Scientist: The target is a YhcH/YjgK/YiaL family protein from Atopobiaceae.

Target sequence: MIFSSIKNLSENDFGQKYMACATEFLSTHNLDELPLGKTEIDGDNVFVNVMEIESVQPSEKDYEAHKIYADIHIVISGTESIAVAPLEQCVLKGKFDYDTDFGAYTNPGKETWVTLHAGDFMVTPPSDAHKPGCTLEKSDSKLKKAVMKVRVK

Starting binder: GTFEIKLKSNGEEFILRVEPLSRDRKTVTFRVELYRPKKGKERVIFRYNIEVPNSDDEDDDYDELFEKFKKIAAQHMGLPDLEILYPRRR

Predicted structure:
Amino acid sequence: MIFSSIKNLSENDFGQKYMACATEFLSTHNLDELPLGKTEIDGDNVFVNVMEIESVQPSEKDYEAHKIYADIHIVISGTESIAVAPLEQCVLKGKFDYDTDFGAYTNPGKETWVTLHAGDFMVTPPSDAHKPGCTLEKSDSKLKKAVMKVRVK
Amino acid sequence: GTFEIKLKSNGEEFILRVEPLSRDRKTVTFRVELYRPKKGKERVIFRYNIEVPNSDDEDDDYDELFEKFKKIAAQHMGLPDLEILYPRRR
Repeated sequence: MIFSSIKNLSENDFGQKYMACATEFLSTHNLDELPLGKTEIDGDNVFVNVMEIESVQPSEKDYEAHKIYADIHIVISGTESIAVAPLEQCVLKGKFDYDTDFGAYTNPGKETWVTLHAGDFMVTPPSDAHKPGCTLEKSDSKLKKAVMKVRVK
Repeated sequence: GTFEIKLKSNGEEFILRVEPLSRDRKTVTFRVELYRPKKGKERVIFRYNIEVPNSDDEDDDYDELFEKFKKIAAQHMGLPDLEILYPRRR
């Protein structure tokens, strides 16, 4: 997992073919100007989902992981707390959904939390399970976020 | 047109507002907004645009939309057992 300011994303390409496409798009576009929903940047190789959500308490969600894509989590407005753990510390719940590249996983014994603010990013490759869309505060939290999907396989 | 349906997960009721935004030969795009009635209708807890393949039958378009939305709710909102409740007549 990588966490930093979005301005430093190009320094953190982690050797992936399609990260250059993702960083170029982010340097030339304002994500707040994209429509809600999916925007294709390079077909199915690079795309971004923009959504408005109310964050939830950690107990309401499982960890998730993907096999084909790395995620770039970007906060457009509000705050988002994301838990992250090495995937081997988690156990798959049910079956992996290959149609959506998604698996739900158990909580690990030790949790690491990062709270993102507007202008922050987190990269979660397939080897890291994560629990996004959470708040560590007691009150509801409105959040506009982007999740950029970057093919790594 | 825009319509609303009732949903249920773990004993809690929600309202999903569905608004058609666009249609071309290949796709139909819907705005979906999810909210909790107990907190008031103005408290939208999820807003997203979903594309589905354009079919010859609008009922098939809605079926595809609801299947996609159920996956999104399970994956992103902590609502893994979302059940669609049909609106009461009248």

Colleague: All structures and outcomes here are computed predictions, with no experiment to confirm them.

Scientist: What does K39R/R47E do to the starting binder?

Colleague: Computed binding goes down sharply. Binder K39, in a loop, has no lasting target contact. R47, on strand 4, lies against target L36 and E52, holding E52 through a backbone hydrogen bond and a salt bridge. Glutamate could repel E52, but the new complex has no reliable pose to inspect.

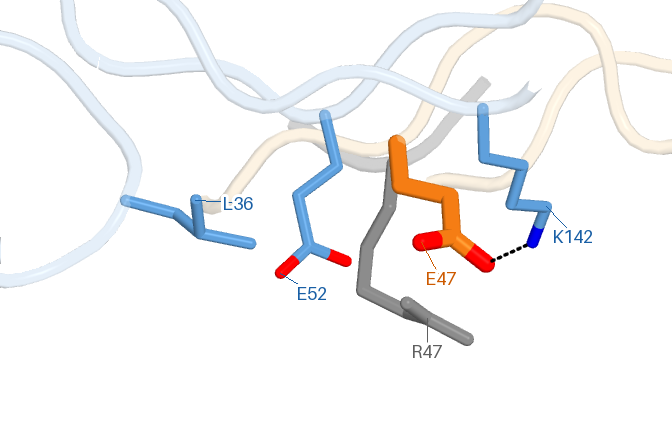
R47E near target L36, E52 and K142, with the old side chain gray, the new one orange and target residues blue. Here and below, any dashes link polar atoms that lie close in one sampled model; the discussion ignores those that don't recur across predictions.

Scientist: And I45N/N49M, both on strand 4?

Colleague: It ranks far lower. Binder I45 pairs its backbone with target E54 and rests against it; asparagine keeps only the pairing. Methionine at 49 still touches target L36 but loses asparagine's hydrogen bond to that backbone. Either swap could be responsible.

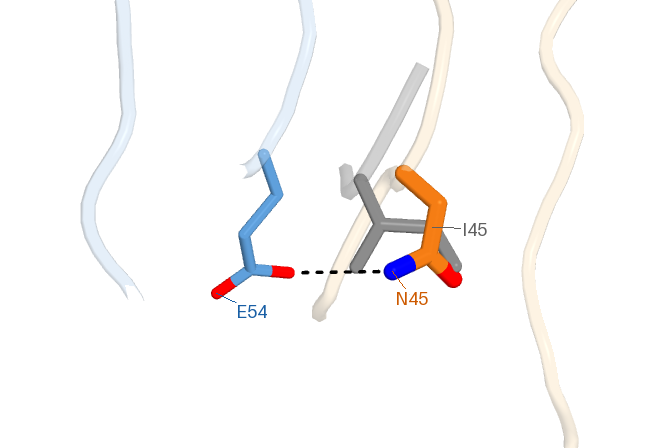
I45N beside target E54.

Scientist: How about N49I/Q75V?

Colleague: That is expected to be a much weaker binder. Isoleucine also touches target L36 without the hydrogen bond. On helix 1, binder Q75 hydrogen-bonds to target T100 and leans on F102, whereas valine merely touches T100. Giving up these polar contacts may contribute.

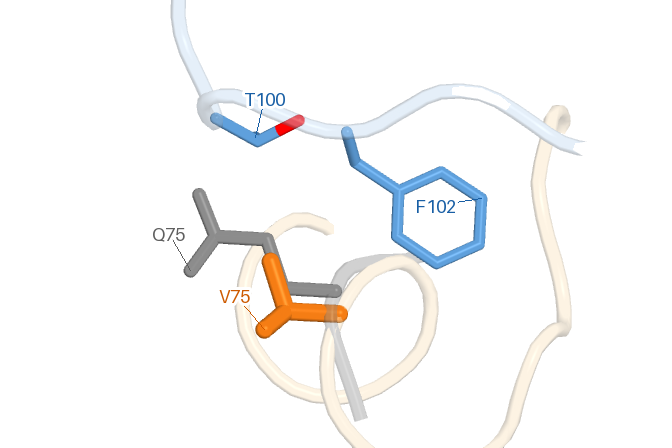
Q75V near target T100 and F102, with the old binder overlaid on the new pose.

Scientist: What happens with A74T/H76Y, on helix 1?

Colleague: It ranks higher and becomes the running best. Binder A74 has no steady contact, but threonine reaches target F102. H76 offers just a backbone hydrogen bond to target K61, while tyrosine hydrogen-bonds to target N49 and sits against it, M51, V147 and K149. The broader contact plausibly helps, though the swaps share the credit.

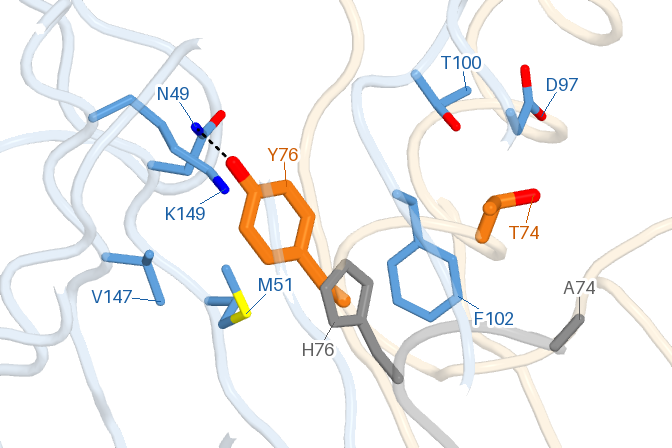
A74T/H76Y with target N49, M51, D97, T100, F102, V147 and K149.

Scientist: Starting from that design, what about R47Q/Y76Q?

Colleague: It is predicted to destabilize the complex greatly. Binder Q47 keeps the backbone pairing with target E52, without arginine's salt bridge or packing. Q76 still touches target M51 and V147 but lets go of N49 and K149. Both sites lose contacts, so the cause is unclear.

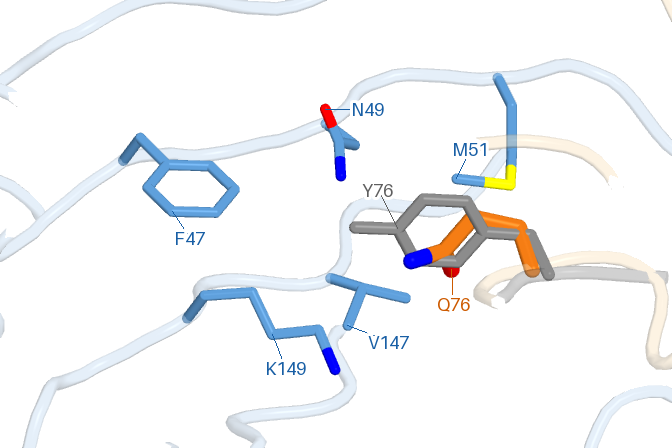
Y76Q among target F47, N49, M51, V147 and K149.

Scientist: And R47T/N49V?

Colleague: Computed binding is about unchanged, and the running best stays. Binder T47 likewise keeps only the backbone bond to target E52, while valine takes over asparagine's contact with L36. So the salt bridge appears dispensable here. Both new residues are beta-branched and suit strands, which might compensate.

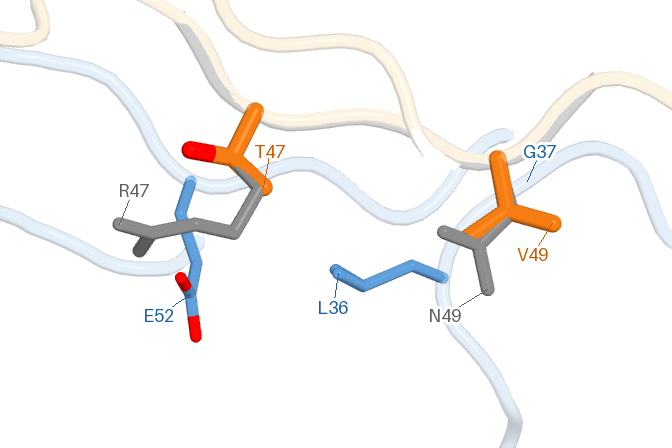
R47T/N49V beside target L36, G37 and E52.

Scientist: What does N49A/Y76H give?

Colleague: It ranks about level, so neither swap is kept. Binder A49 only grazes target L36 and G37. Histidine gives up tyrosine's contacts and just brushes target K61, E64 and F102. Binder K71 regains a salt bridge to target D97, and Q75 its hydrogen bond to T100, perhaps offsetting the losses.

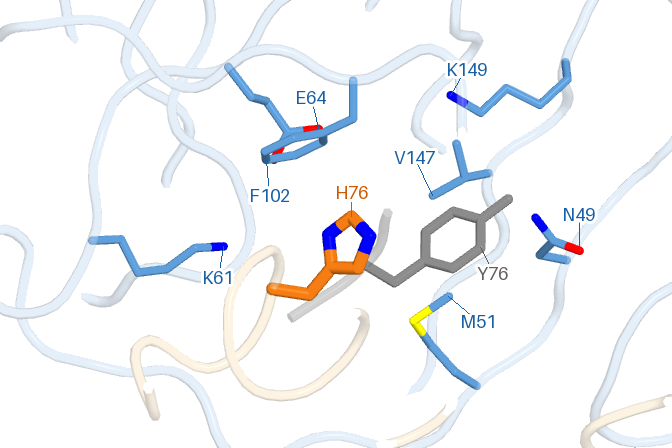
Y76H with target N49, M51, K61, E64, F102, V147 and K149.

Scientist: How does R31Q/F46Y/R47Q fare?

Colleague: It is predicted to impair binding severely. Binder position 31, on strand 3, skims target L36 before and after. On strand 4, Y46 covers target M51 and I53 as phenylalanine does, but brings a hydroxyl to that nonpolar patch. Q47 loses the E52 salt bridge, and binder Y48 comes away from target V50 and M51, suggesting a less well seated strand.

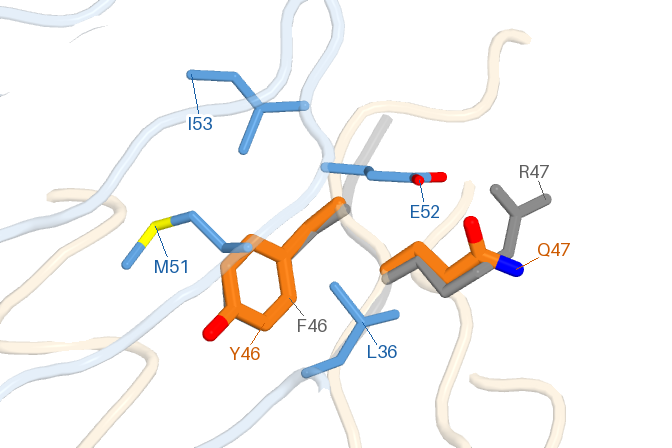
F46Y/R47Q against target L36, M51, E52 and I53.

Scientist: What about F46T/R47K?

Colleague: Computed binding falls steeply. Binder K47 preserves arginine's salt bridge and backbone bond to target E52, though not its L36 contact. T46 hydrogen-bonds to the E52 backbone but no longer covers M51 and I53. Losing the ring from that greasy surface is the likelier cause.

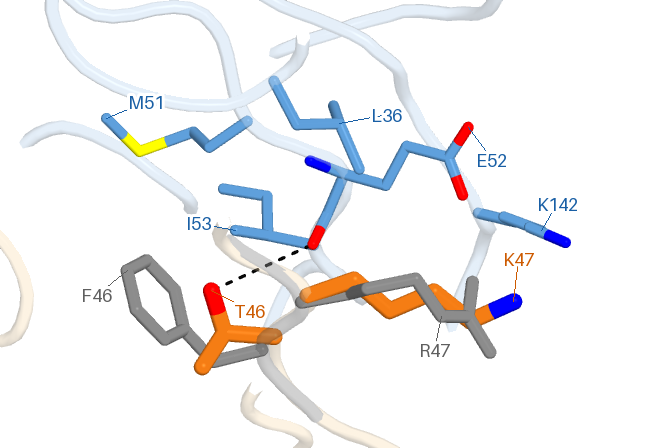
F46T/R47K with target L36, M51, E52, I53 and K142.

Scientist: And P37V/Q75N/M77L?

Colleague: This is expected to be a stronger binder, and it becomes the running best. Binder position 37, on strand 3, has no steady target contact either way, though valine generally suits strands better than proline. Q75 touches target T100 and bonds to its backbone; the shorter asparagine hydrogen-bonds to T100 and rests on F102. Position 77, on helix 1, goes from grazing target K61 to grazing I53. No single swap can claim the gain.

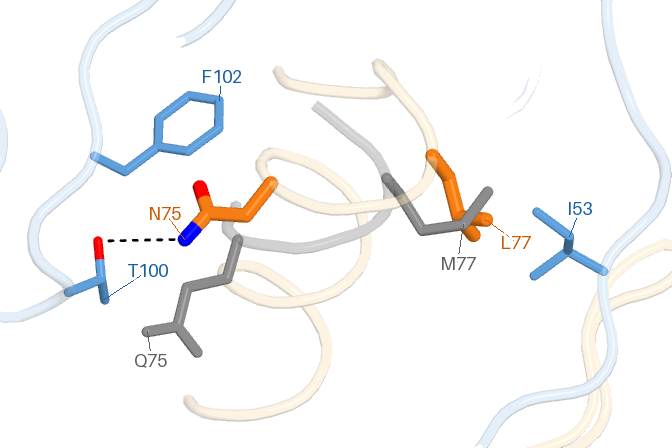
Q75N/M77L near target I53, T100 and F102.

Scientist: With those carried forward, what does I45L/L77Y do?

Colleague: It ranks lower. Binder L45 keeps isoleucine's contacts with target E54. Y77 presses on target I53, which leucine only brushes, and hydrogen-bonds to the E54 backbone. Elsewhere, binder N49 and Y76 lose their hydrogen bonds to target L36 and K61, respectively. The larger ring may gain contact at its neighbors' expense.

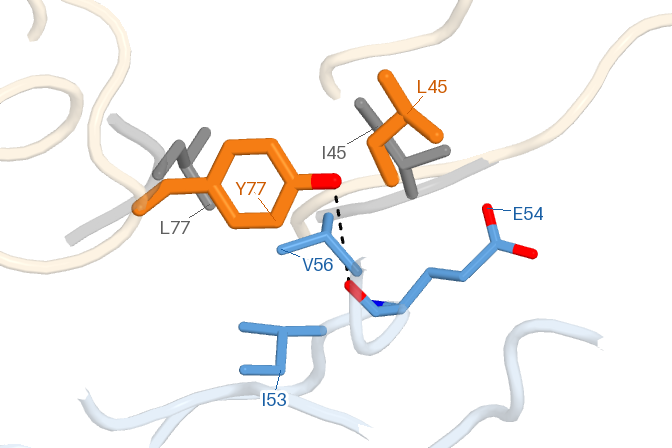
I45L/L77Y beside target I53, E54 and V56.

Scientist: How about R47K/N49A?

Colleague: Predicted binding holds roughly steady, leaving the running best in place. Binder K47 reproduces arginine's contacts with target E52, salt bridge included. A49 touches target L36 without asparagine's hydrogen bond. Lysine being tolerated here points further toward F46T as the earlier problem.

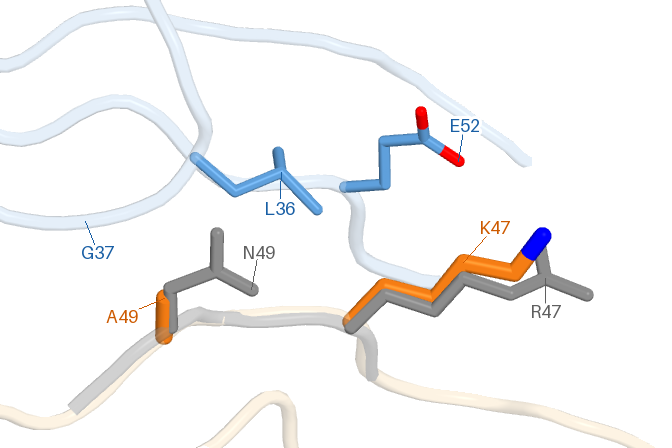
R47K/N49A near target L36, G37 and E52.

Scientist: And R47L/N49S?

Colleague: Computed binding goes down. Binder L47 keeps the backbone pairing and packing with target E52 but cannot form a salt bridge. S49 retains the hydrogen bond to target L36 but no longer nestles against it. Since R47T/N49V is tolerated, lost charge alone seems an incomplete explanation.

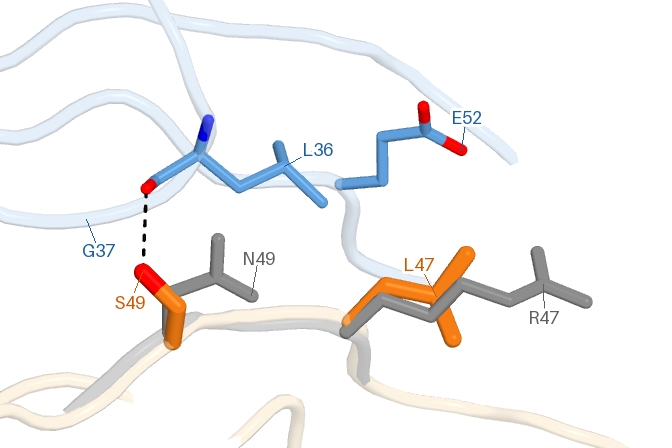
R47L/N49S near target L36, G37 and E52.

Scientist: What comes of R47A/N75D/Y76F?

Colleague: It is predicted to destabilize the complex. Binder A47 keeps only the backbone bond to target E52. D75 stays on target F102 but loses the hydrogen bond to T100. F76 touches target N49 and M51 but lacks tyrosine's hydroxyl for bonding to N49. Any of these polar losses could matter.

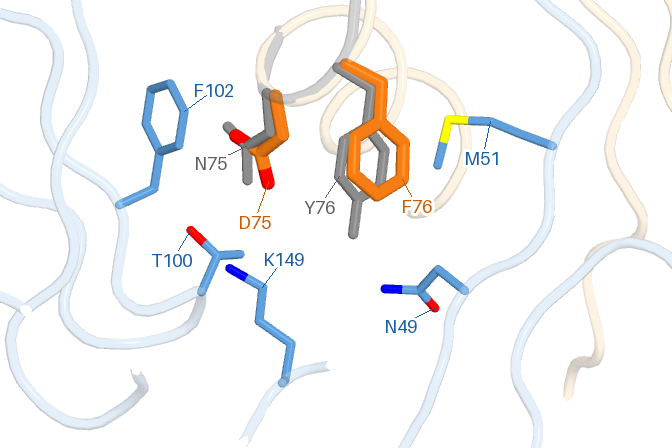
N75D/Y76F with target N49, M51, T100, F102 and K149.

Scientist: What about F46Y/R47Q on the current running best?

Colleague: It ranks far lower. Binder F46 normally covers target M51 and I53, and R47 holds E52, but this design yields no dependable pose, so contacts cannot explain the drop. The pair also fares badly alongside R31Q, and neither swap is seen alone.

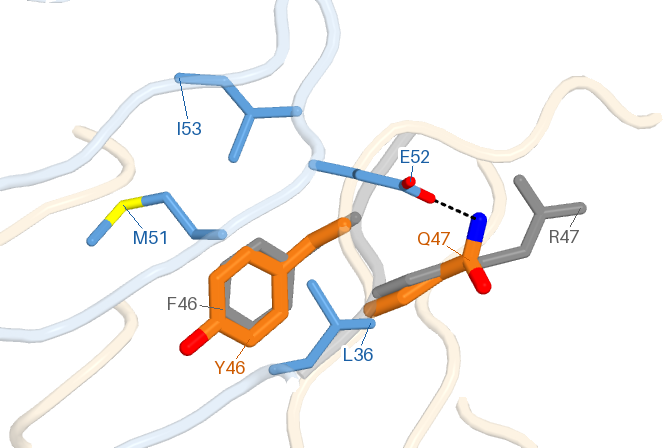
F46Y/R47Q near target L36, M51, E52 and I53.

Scientist: And K6F/Y76E?

Colleague: It is predicted to improve binding and becomes the running best. Binder position 6, on strand 1, makes no steady target contact before or after. E76 keeps tyrosine's hydrogen bond to target N49 and its contact with M51, and adds V147 packing and a salt bridge to K149. Charge pairing is a plausible reason, though K6F may contribute indirectly.

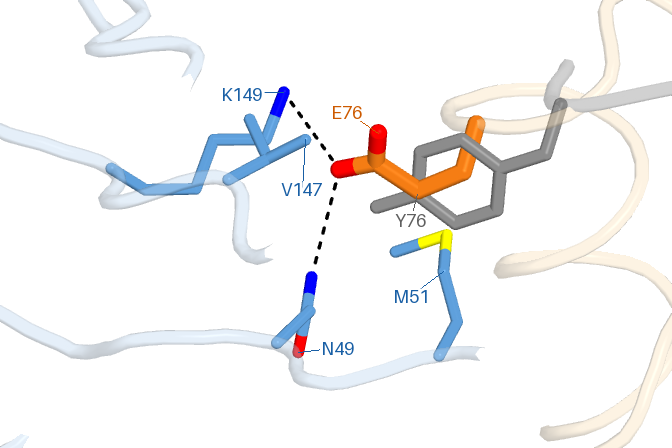
Y76E among target N49, M51, V147 and K149.

Scientist: Which design is best overall?

Colleague: That last one, carrying K6F/P37V/A74T/Q75N/H76E/M77L relative to the start. It ranks far higher than the starting binder, and its interface is predicted with confidence.

Final binder: GTFEIFLKSNGEEFILRVEPLSRDRKTVTFRVELYRVKKGKERVIFRYNIEVPNSDDEDDDYDELFEKFKKIATNELGLPDLEILYPRRR

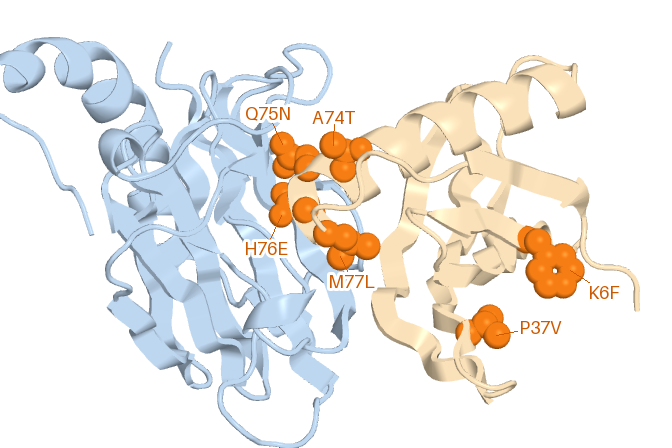
The final complex, with the target pale blue, the binder pale orange and side chains that differ from the start as orange spheres.

Scientist: So what does this target want from a binder?

Colleague: The predictions favor a strand that pairs its backbone with target E52 and E54, through binder positions 47 and 45. They favor keeping I45, with phenylalanine at 46 over target M51 and I53, and Y48 against target G37 and N49 through M51. Arginine or lysine at 47 complements E52, although threonine is tolerated alongside V49. Binder position 49 accepts asparagine, alanine or valine beside target L36.

On the helix, they favor T74 against target T100 and F102, and an amide at 75: in the final design, N75 hydrogen-bonds to target K149 and the backbone of T100 and D101. Position 76 does best with glutamate, which reaches both target N49 and K149, with tyrosine also serving.

They disfavor designs that replace binder F46, put glutamate or glutamine at 47, or place methionine or isoleucine at 49. Every swap comes with at least one other, so these preferences remain inferences.